The target was a bacterial RES domain-containing protein.

Target sequence (residues cited without a prefix): MTHEHLHVYEVRPRKDKRGVDLISDALPFGRLWYAGADAVANAIGYAEHRSRSHDAVIRVFDESSNVIETHEHKGDFKEW

Starting antibody Fv (heavy chain H: and light chain L:, each numbered sequentially): VH: QVQLQESGPGLVKPSETLSLTCTVSGFSVSDHNWHWVRQAPGKGLEWLGVIGPDGETYYNTPFTSRLTISVDTSKNQFSLKLSSVTAADTAVYYCARAYLLILDHWGQGTLVTVSS VL: EIVLTQSPDFQSVTPKEKVTITCRASQSIDINLHWYQQKPDQSPKLLIKHADELESGIPSRFSGSGSGTDFTLTINSLEAEDAATYYCQQDESSPFTFGQGTKLEIK

Modelled complex:
Amino acid sequence: MTHEHLHVYEVRPRKDKRGVDLISDALPFGRLWYAGADAVANAIGYAEHRSRSHDAVIRVFDESSNVIETHEHKGDFKEW
Amino acid sequence: QVQLQESGPGLVKPSETLSLTCTVSGFSVSDHNWHWVRQAPGKGLEWLGVIGPDGETYYNTPFTSRLTISVDTSKNQFSLKLSSVTAADTAVYYCARAYLLILDHWGQGTLVTVSS
Amino acid sequence: EIVLTQSPDFQSVTPKEKVTITCRASQSIDINLHWYQQKPDQSPKLLIKHADELESGIPSRFSGSGSGTDFTLTINSLEAEDAATYYCQQDESSPFTFGQGTKLEIK
């Protein structure tokens, strides 16, 4: 018996305004950091690819902690 | 063009501290996660640890009591100190840049020999 | 800690032939498996990320496959310059770990 495991990611602006944090229990350290052009798009793309075999949700936040984007996908392996 | 270059003494006496510096060009050390990996002569690769841009570190379990990774943003460098070394710490030491978790750029490596 | 076991440890190979290297994880790592090439006296070079994604600038003769615990690196038509040691690496969990390496030599 296996449980479906939804991967949940948050993309949040960093306090130093240099980029974003990518936060998830699906990550080995719970948190990753990324800066540079397209930081939000790159963090989303990384999360989608890393969790492509799982159902996943990626929420993007603004500086006031409002969700401004939600990205969802179904995993490739859902049958057992 | 990203370049990473390790520097430090090539010979360290047993029980002393191994100290290395990685000089980064092409990126700011504040923009990425930075790793140390080593390779004993004729052996495979061993991950030592990582430092993030806010100074948060994670170390491989055998090294948690002996390893310190730090960053110096004014010099665009990050560093490794490994205390109480023995001959088992003889290795080529690599610094590496992570794009998120992916180690996509590596330094040239520097051999550190631990010997009396 | 997740142990990665590669097979074979060593293989003597003929140019233009297909080479297959395997990596087995001690527990599921999903697709969080990356492959590196290390030529003599050089640093590791990233070849494949997330099991099957070819890194930019890597020749298309390299490919990867697998998920869960069993992964494969394939070199479809070996070139002499591919003589190197190949390592798999996982980042599913901390600490990051590498396989013991597979050395390819030219016959």

All structures and outcomes here were computed predictions, not measurements.

Round 1 introduced H:Tyr58His and H:Leu100Asn. Bearing these substitutions, the binder was predicted to bind the target more strongly, and it became the template for further changes. In CDR-H3, H:Leu100 had rested against Leu32, Tyr34 and Tyr46. Asparagine gave up Leu32 but stayed against both tyrosines, hydrogen bonding to Tyr34 and, through its backbone, to Tyr46. Tyrosine offers a hydroxyl as well as a ring, which may explain why a small amide suited the site. In CDR-H2, H:His58 still touched Phe29 but lacked the old hydrogen bond to its backbone. Neither change could be credited alone.

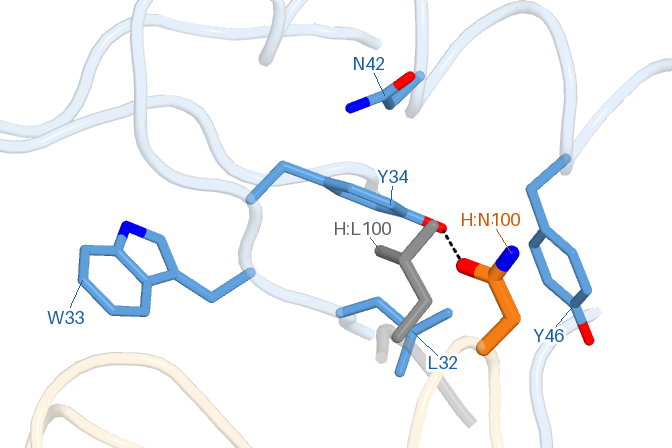
H:Leu100Asn, with the old side chain gray, the new one orange, and target residues including Tyr34 and Tyr46 blue. Only one of the repeated predictions is pictured each time, with dashes for its possible hydrogen bonds; the text follows the consensus of the predictions, so the two can differ.

Round 2 tried H:Asn100Trp and L:Asp30Ser. All told, the variant was expected to bind much as the template did, and it was not kept. Tryptophan exchanged the asparagine's hydrogen bonds for broad contact with Leu22, Leu32, Trp33, Tyr34, Asn42, Ala43 and Tyr46, while L:Ser30 in CDR-L1 hydrogen bonded to Ser53. The extra buried surface may have offset the lost polar bonds.

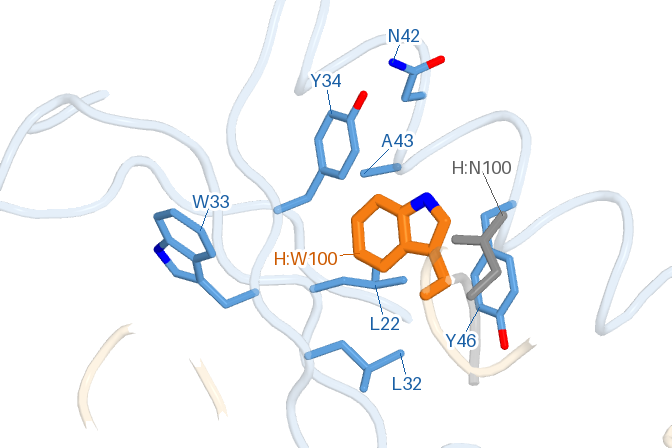
H:Asn100Trp among target residues including Leu22, Leu32, Tyr34 and Tyr46.

Round 3 combined H:Tyr99Leu, L:Asp30Thr and L:Asp91Trp. The predicted interface was far worse than the template's. In CDR-L3, L:Asp91 had formed a salt bridge with Arg50 on a target helix, whereas tryptophan retained only the backbone hydrogen bond. H:Leu99 lost the tyrosine's faint contact with Asn42, L:Thr30 remained peripheral, and a salt bridge from H:Asp54 to Arg14 disappeared. Depriving Arg50 of its countercharge was a plausible cause, although the change at H:99 may have shared the blame.

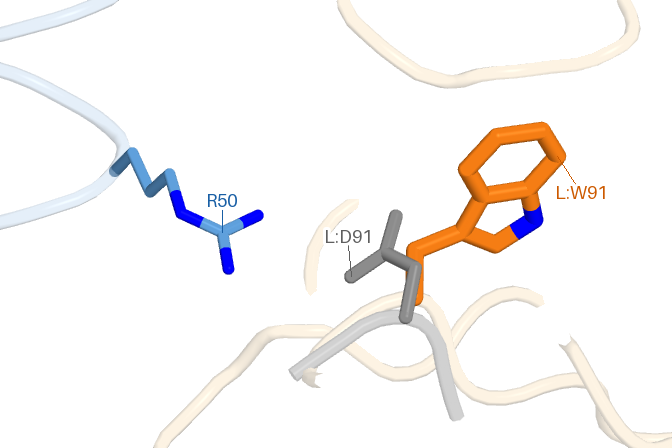
L:Asp91Trp beside target Arg50.

Round 4 paired L:Asp30Ser with L:Phe96Leu. In the modelled complex the pair was roughly affinity-neutral, so the template stood. Serine, like the aspartate before it, only grazed the target. The smaller leucine in CDR-L3 let go of Pro28 but still reached Phe29, suggesting that this contact did not require a ring.

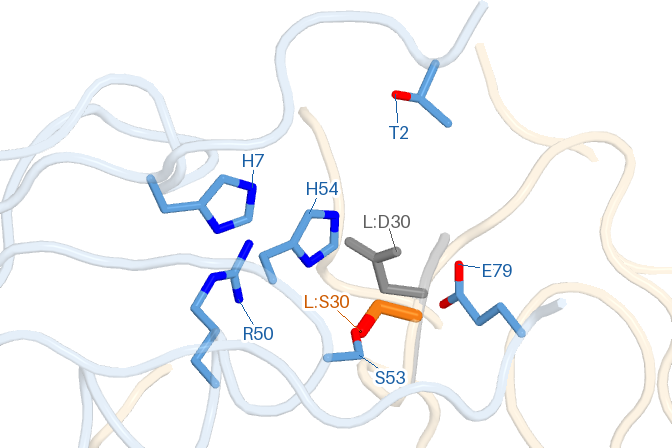
L:Asp30Ser with target residues including Arg50, Ser53 and His54.

Round 5 brought in H:Asn33Arg, L:Ile29Val and L:Pro95Gln. With these substitutions the binder was predicted to bind more strongly, and all three entered the template. H:Asn33 in CDR-H1 had merely brushed Leu32. The longer arginine lay against Phe29 and hydrogen bonded to the backbone of Arg31, despite that residue's nearby positive charge. Neither light-chain position made steady contact, but their neighbours gained hydrogen bonds, L:Asn32 to Arg50 and L:Ser94 to the Phe29 backbone, while a few other contacts lapsed. The arginine offered the most direct explanation, though indirect help from the light chain was possible.

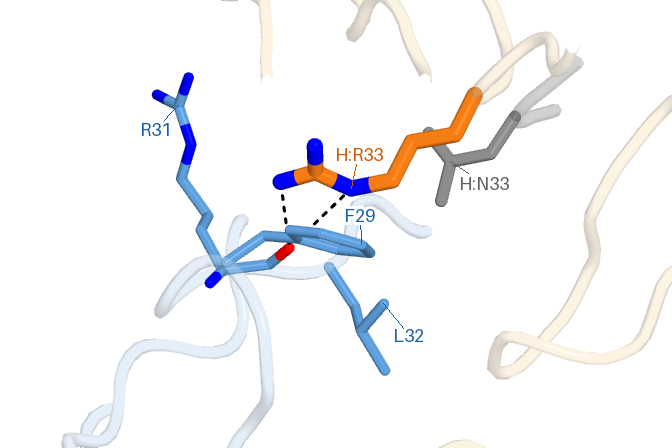
H:Asn33Arg beside target Phe29, Arg31 and Leu32.

Round 6 altered CDR-H1 with H:Ser30Gln and H:Asp31Tyr. Overall, computed binding was about the same, and the template was retained. Tyrosine replaced the aspartate's salt bridge to Arg18 with packing against Trp33. Glutamine hydrogen bonded to Arg18, which serine had scarcely reached, and H:Asp54 regained Arg14, so gains and losses may have cancelled.

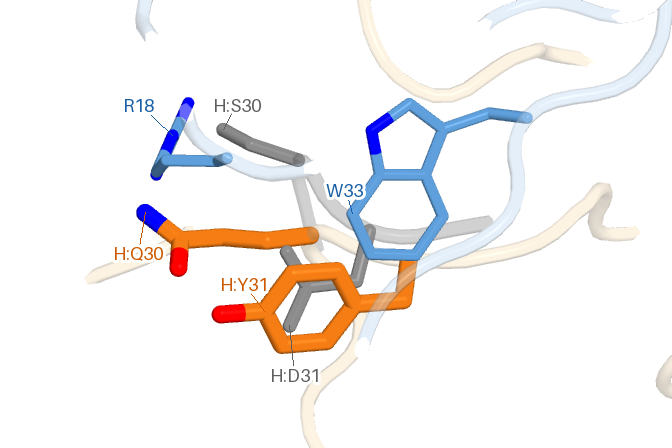
H:Ser30Gln and H:Asp31Tyr with target Arg18 and Trp33.

Round 7 tested H:Tyr99Leu, H:Asn100Asp and L:Glu92Ala. The computed interface ranked below the template's. H:Tyr99 had leaned on Tyr34, but leucine found no lasting partner. H:Asp100 preserved the hydrogen bond to Tyr34 while losing the backbone bond to Tyr46, and L:Ser94 lost its bond to Phe29. Because L:92 was marginal before and after, the CDR-H3 changes seemed the likelier cause.

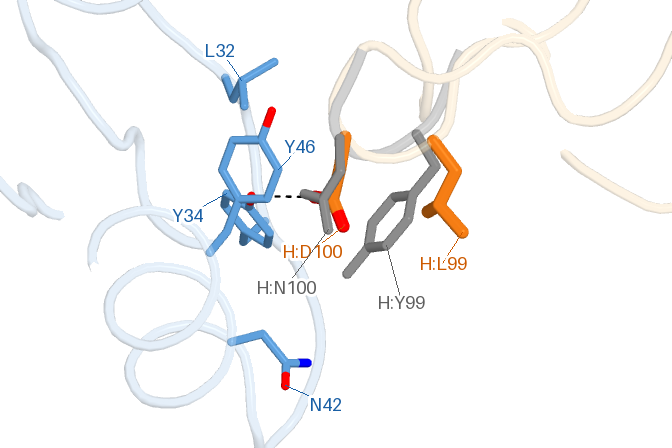
H:Tyr99Leu and H:Asn100Asp with target Leu32, Tyr34, Asn42 and Tyr46.

Round 8 made the changes L:Asn32Met and L:Asp91Glu. Together they were predicted to reduce affinity. Methionine still touched Arg50 but lacked the asparagine's hydrogen bond, and glutamate kept the salt bridge but lost the backbone bond to the same arginine. Bonds from H:Asn100 to Tyr46 and L:Ser94 to Phe29 also vanished. Preserving charge and packing around Arg50 was apparently not enough.

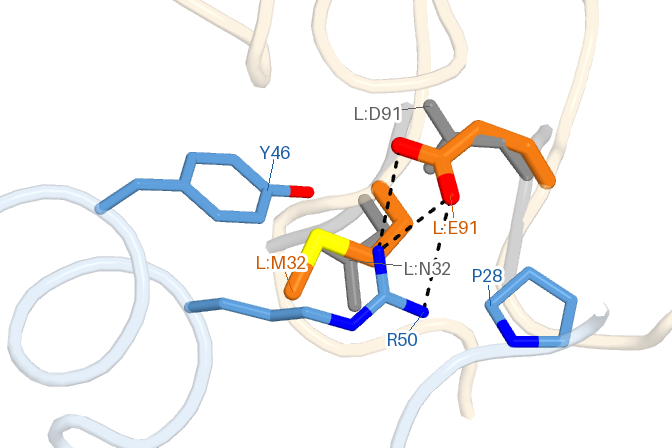
L:Asn32Met and L:Asp91Glu with target Pro28, Tyr46 and Arg50.

Round 9 introduced L:Asn32Asp and L:Glu92Trp. Carrying both, the binder was expected to bind less strongly. L:Asp32 turned a hydrogen bond with Arg50 into a salt bridge, and L:Trp92, like the glutamate, only skimmed Pro28 and Arg50. These contacts did not explain the decline.

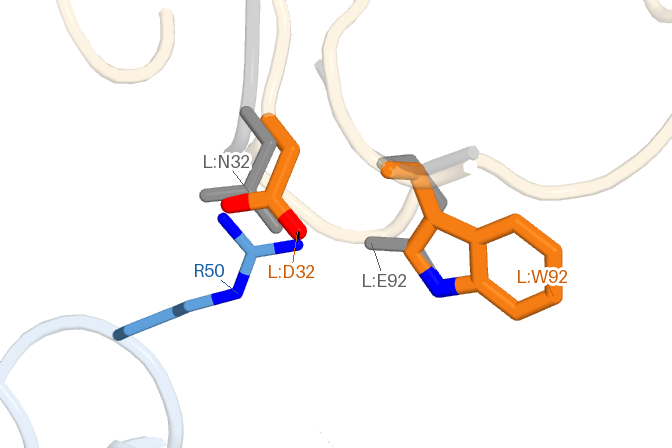
L:Asn32Asp and L:Glu92Trp beside target Arg50.

Round 10 joined H:His58Arg to L:Ile31Asp. On balance, the variant was predicted to bind about as well as the template, which stayed in place. H:Arg58 maintained contact with Phe29. L:Asp31 lay against Arg52 as isoleucine had and added a salt bridge to it, as did L:Glu53. However, L:Asp30, L:Asn32 and L:Ser94 each lost a contact, perhaps cancelling the benefit.

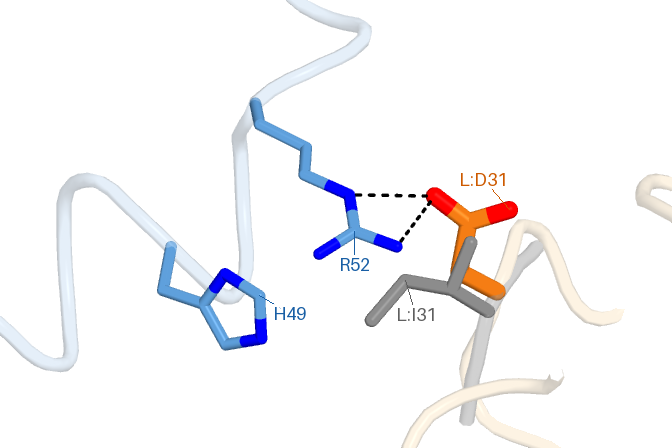
L:Ile31Asp with target His49 and Arg52.

Round 11 tried H:Val50Tyr and H:Tyr99Ser. The modelled interface was poorer than the template's. Tyrosine at H:50 in CDR-H2 touched Phe29 as valine had, but H:Arg33 lost its hold on Phe29 and Arg31 and bonded to the Trp33 backbone instead, possibly crowded by the larger ring. Serine at H:99 abandoned Tyr34, and the salt bridge from H:Asp31 to Arg18 broke. Either change could have been responsible.

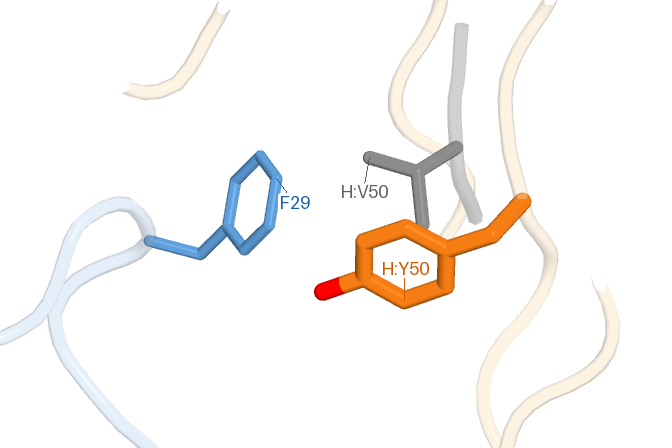
H:Val50Tyr beside target Phe29.

Round 12 returned to CDR-H1 with H:Ser30Thr and H:Asp31Glu. The changes were close to neutral for predicted affinity and were not carried forward. Glutamate preserved the salt bridge to Arg18, threonine made no steady contact, and H:Asp54 again paired with Arg14. The flexible Arg18 side chain seemed to accept an acid of either length.

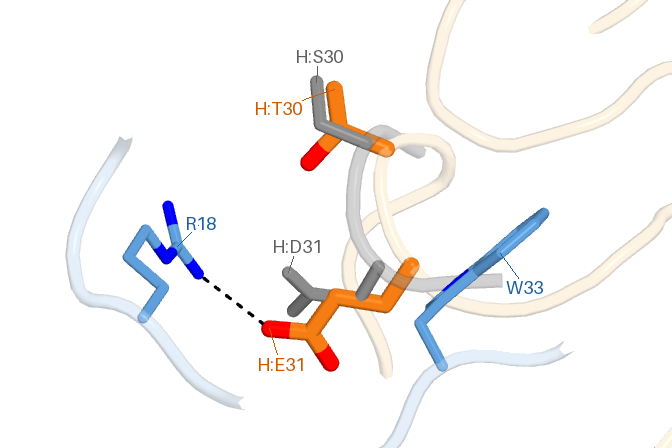
H:Ser30Thr and H:Asp31Glu with target Arg18 and Trp33.

Round 13 combined H:Arg33Ile, H:Pro53Arg and H:Asn100Leu. Bearing these, the binder was predicted to bind far less strongly. Isoleucine lost the arginine's contacts with Phe29 and the Arg31 backbone. Leucine still met Tyr34 and Tyr46 but made no hydrogen bonds, and H:Tyr99 slipped off Tyr34. H:Arg53 kept the proline's contact with Trp33 and added a bond to its backbone. The result was consistent with H:Arg33 and H:Asn100 having contributed to the earlier gains, without isolating either.

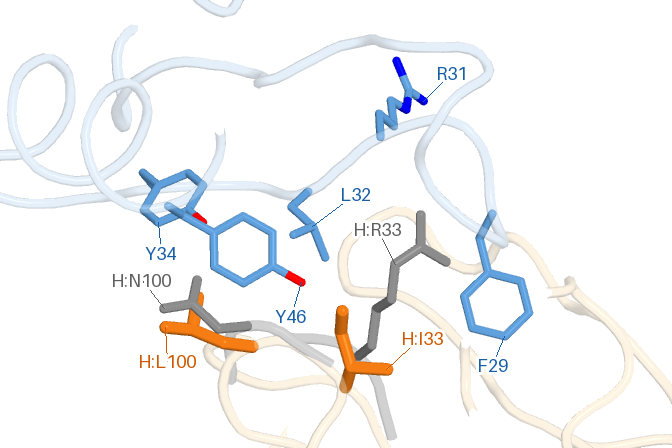
H:Arg33Ile and H:Asn100Leu with target residues including Phe29, Arg31, Tyr34 and Tyr46.

Round 14 paired L:Ile31Tyr with L:His50Gln. All told, the variant was predicted to bind more strongly, and it became the template. Tyrosine in CDR-L1 kept the isoleucine's contact with Arg52 and extended to Lys78. In CDR-L2, glutamine traded packing against His49 for a hydrogen bond to Arg52. An aromatic ring can lie along a long basic side chain while an amide accepts a bond from its tip, so either change, or both, may have helped.

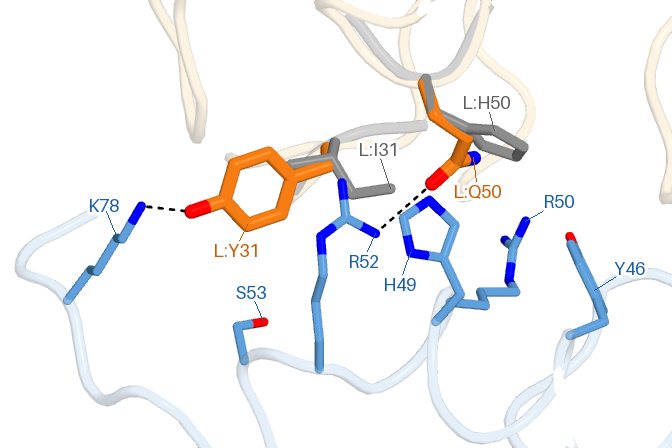
L:Ile31Tyr and L:His50Gln with target residues including His49, Arg52 and Lys78.

Round 15 tested H:Asp54Leu, H:Tyr99Leu and H:Asn100Val. The predicted interface fell short of the template's. Leucine at the previously marginal H:54 gained packing against Arg14 and Trp33. However, H:Leu99 again made no steady contact, and H:Val100 touched Leu32 and Tyr46 without hydrogen bonding. Both CDR-H3 positions had thus released Tyr34, which probably outweighed the gain.

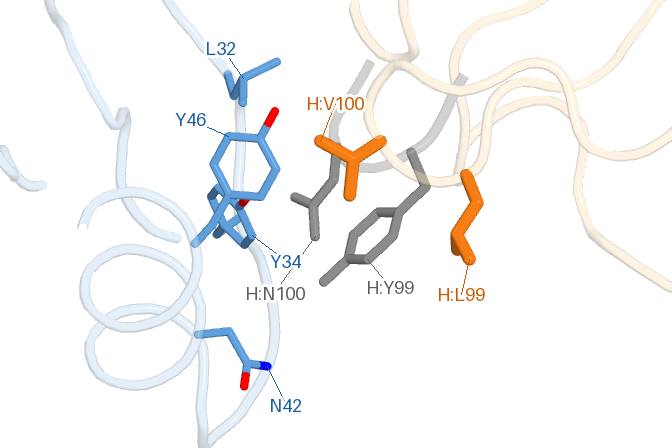
H:Tyr99Leu and H:Asn100Val with target Leu32, Tyr34, Asn42 and Tyr46.

Round 16 introduced H:Asp54Ala and L:Asp30Trp. For the modelled complex these were about affinity-neutral, leaving the template unchanged. Alanine gave up only a faint contact with Trp33. Tryptophan replaced a hydrogen bond to Ser53 with packing across Ser53, His54 and Phe77, and L:Tyr31 reached Asp76. Meanwhile, Phe29 gained a bond from H:Arg33 but lost one from L:Ser94, along with its contact with H:Trp47. A wider footprint brought no clear advantage.

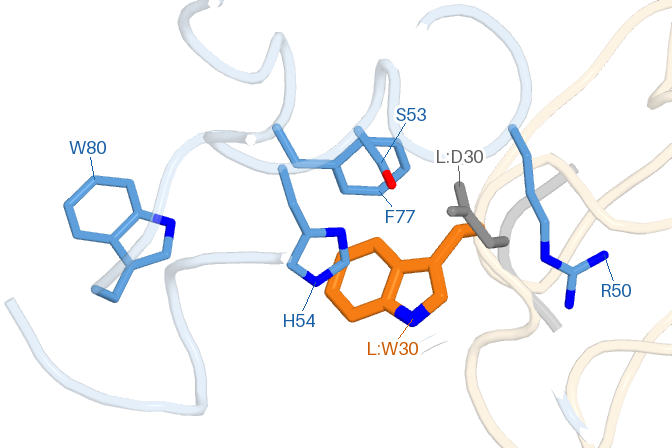
L:Asp30Trp with target residues including Ser53, His54 and Phe77.

Round 17 tried H:Leu101Trp and L:Asp30Phe. With these substitutions the binder was expected to bind much more weakly. H:Leu101 in CDR-H3 had nestled among Pro28, Phe29, Leu32 and Arg50. Tryptophan lost Arg50, H:Arg33 lost Phe29 and its bond to Arg31, and H:Trp47 parted from Phe29. Since L:Phe30 made the same contacts as the tolerated tryptophan of round 16, excess bulk at H:101 was the likelier cause.

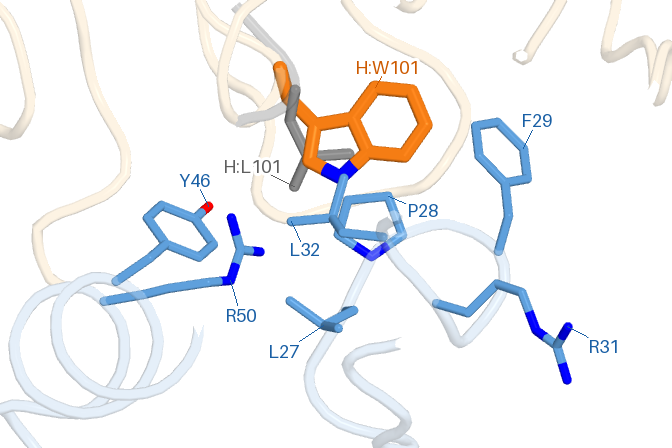
H:Leu101Trp among target residues including Pro28, Phe29, Leu32 and Arg50.

The best design was therefore the template from round 14, carrying H:Asn33Arg, H:Tyr58His, H:Leu100Asn, L:Ile29Val, L:Ile31Tyr, L:His50Gln and L:Pro95Gln. Its interface was confidently predicted and ranked far above that of the starting design.

Final sequence: VH: QVQLQESGPGLVKPSETLSLTCTVSGFSVSDHRWHWVRQAPGKGLEWLGVIGPDGETHYNTPFTSRLTISVDTSKNQFSLKLSSVTAADTAVYYCARAYNLILDHWGQGTLVTVSS VL: EIVLTQSPDFQSVTPKEKVTITCRASQSVDYNLHWYQQKPDQSPKLLIKQADELESGIPSRFSGSGSGTDFTLTINSLEAEDAATYYCQQDESSQFTFGQGTKLEIK

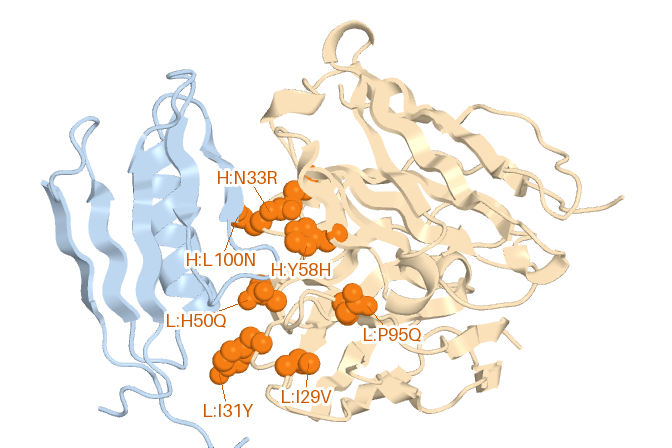
The final complex, with the target pale blue, the binder pale orange and the side chains that differ from the start as orange spheres.

Against this target, the predictions favored a close hydrophobic fit around Phe29, bordered by well-placed polar groups. H:Trp47, H:Val50, H:His58, H:Leu101, L:Ser94 and L:Phe96 surrounded that ring, while arginine at H:33 also reached the Arg31 backbone. Tyr34 and Tyr46 were best served by tyrosine at H:99 and asparagine at H:100, although a variant with tryptophan at H:100 did about as well. Among the target's basic residues, Arg50 favored aspartate at L:91 with asparagine at L:32, and the Arg52 and Lys78 patch favored tyrosine at L:31 with glutamine at L:50.

The changes to avoid, each inferred from variants with several substitutions, were large aromatics at H:50 or H:101, loss of the ring at H:99, aliphatic or acidic residues at H:100, isoleucine at H:33, and replacement of L:Asn32 or L:Asp91. Positions H:30, H:31, H:54 and L:30 appeared tolerant, but new contacts there brought no clear gain in predicted binding.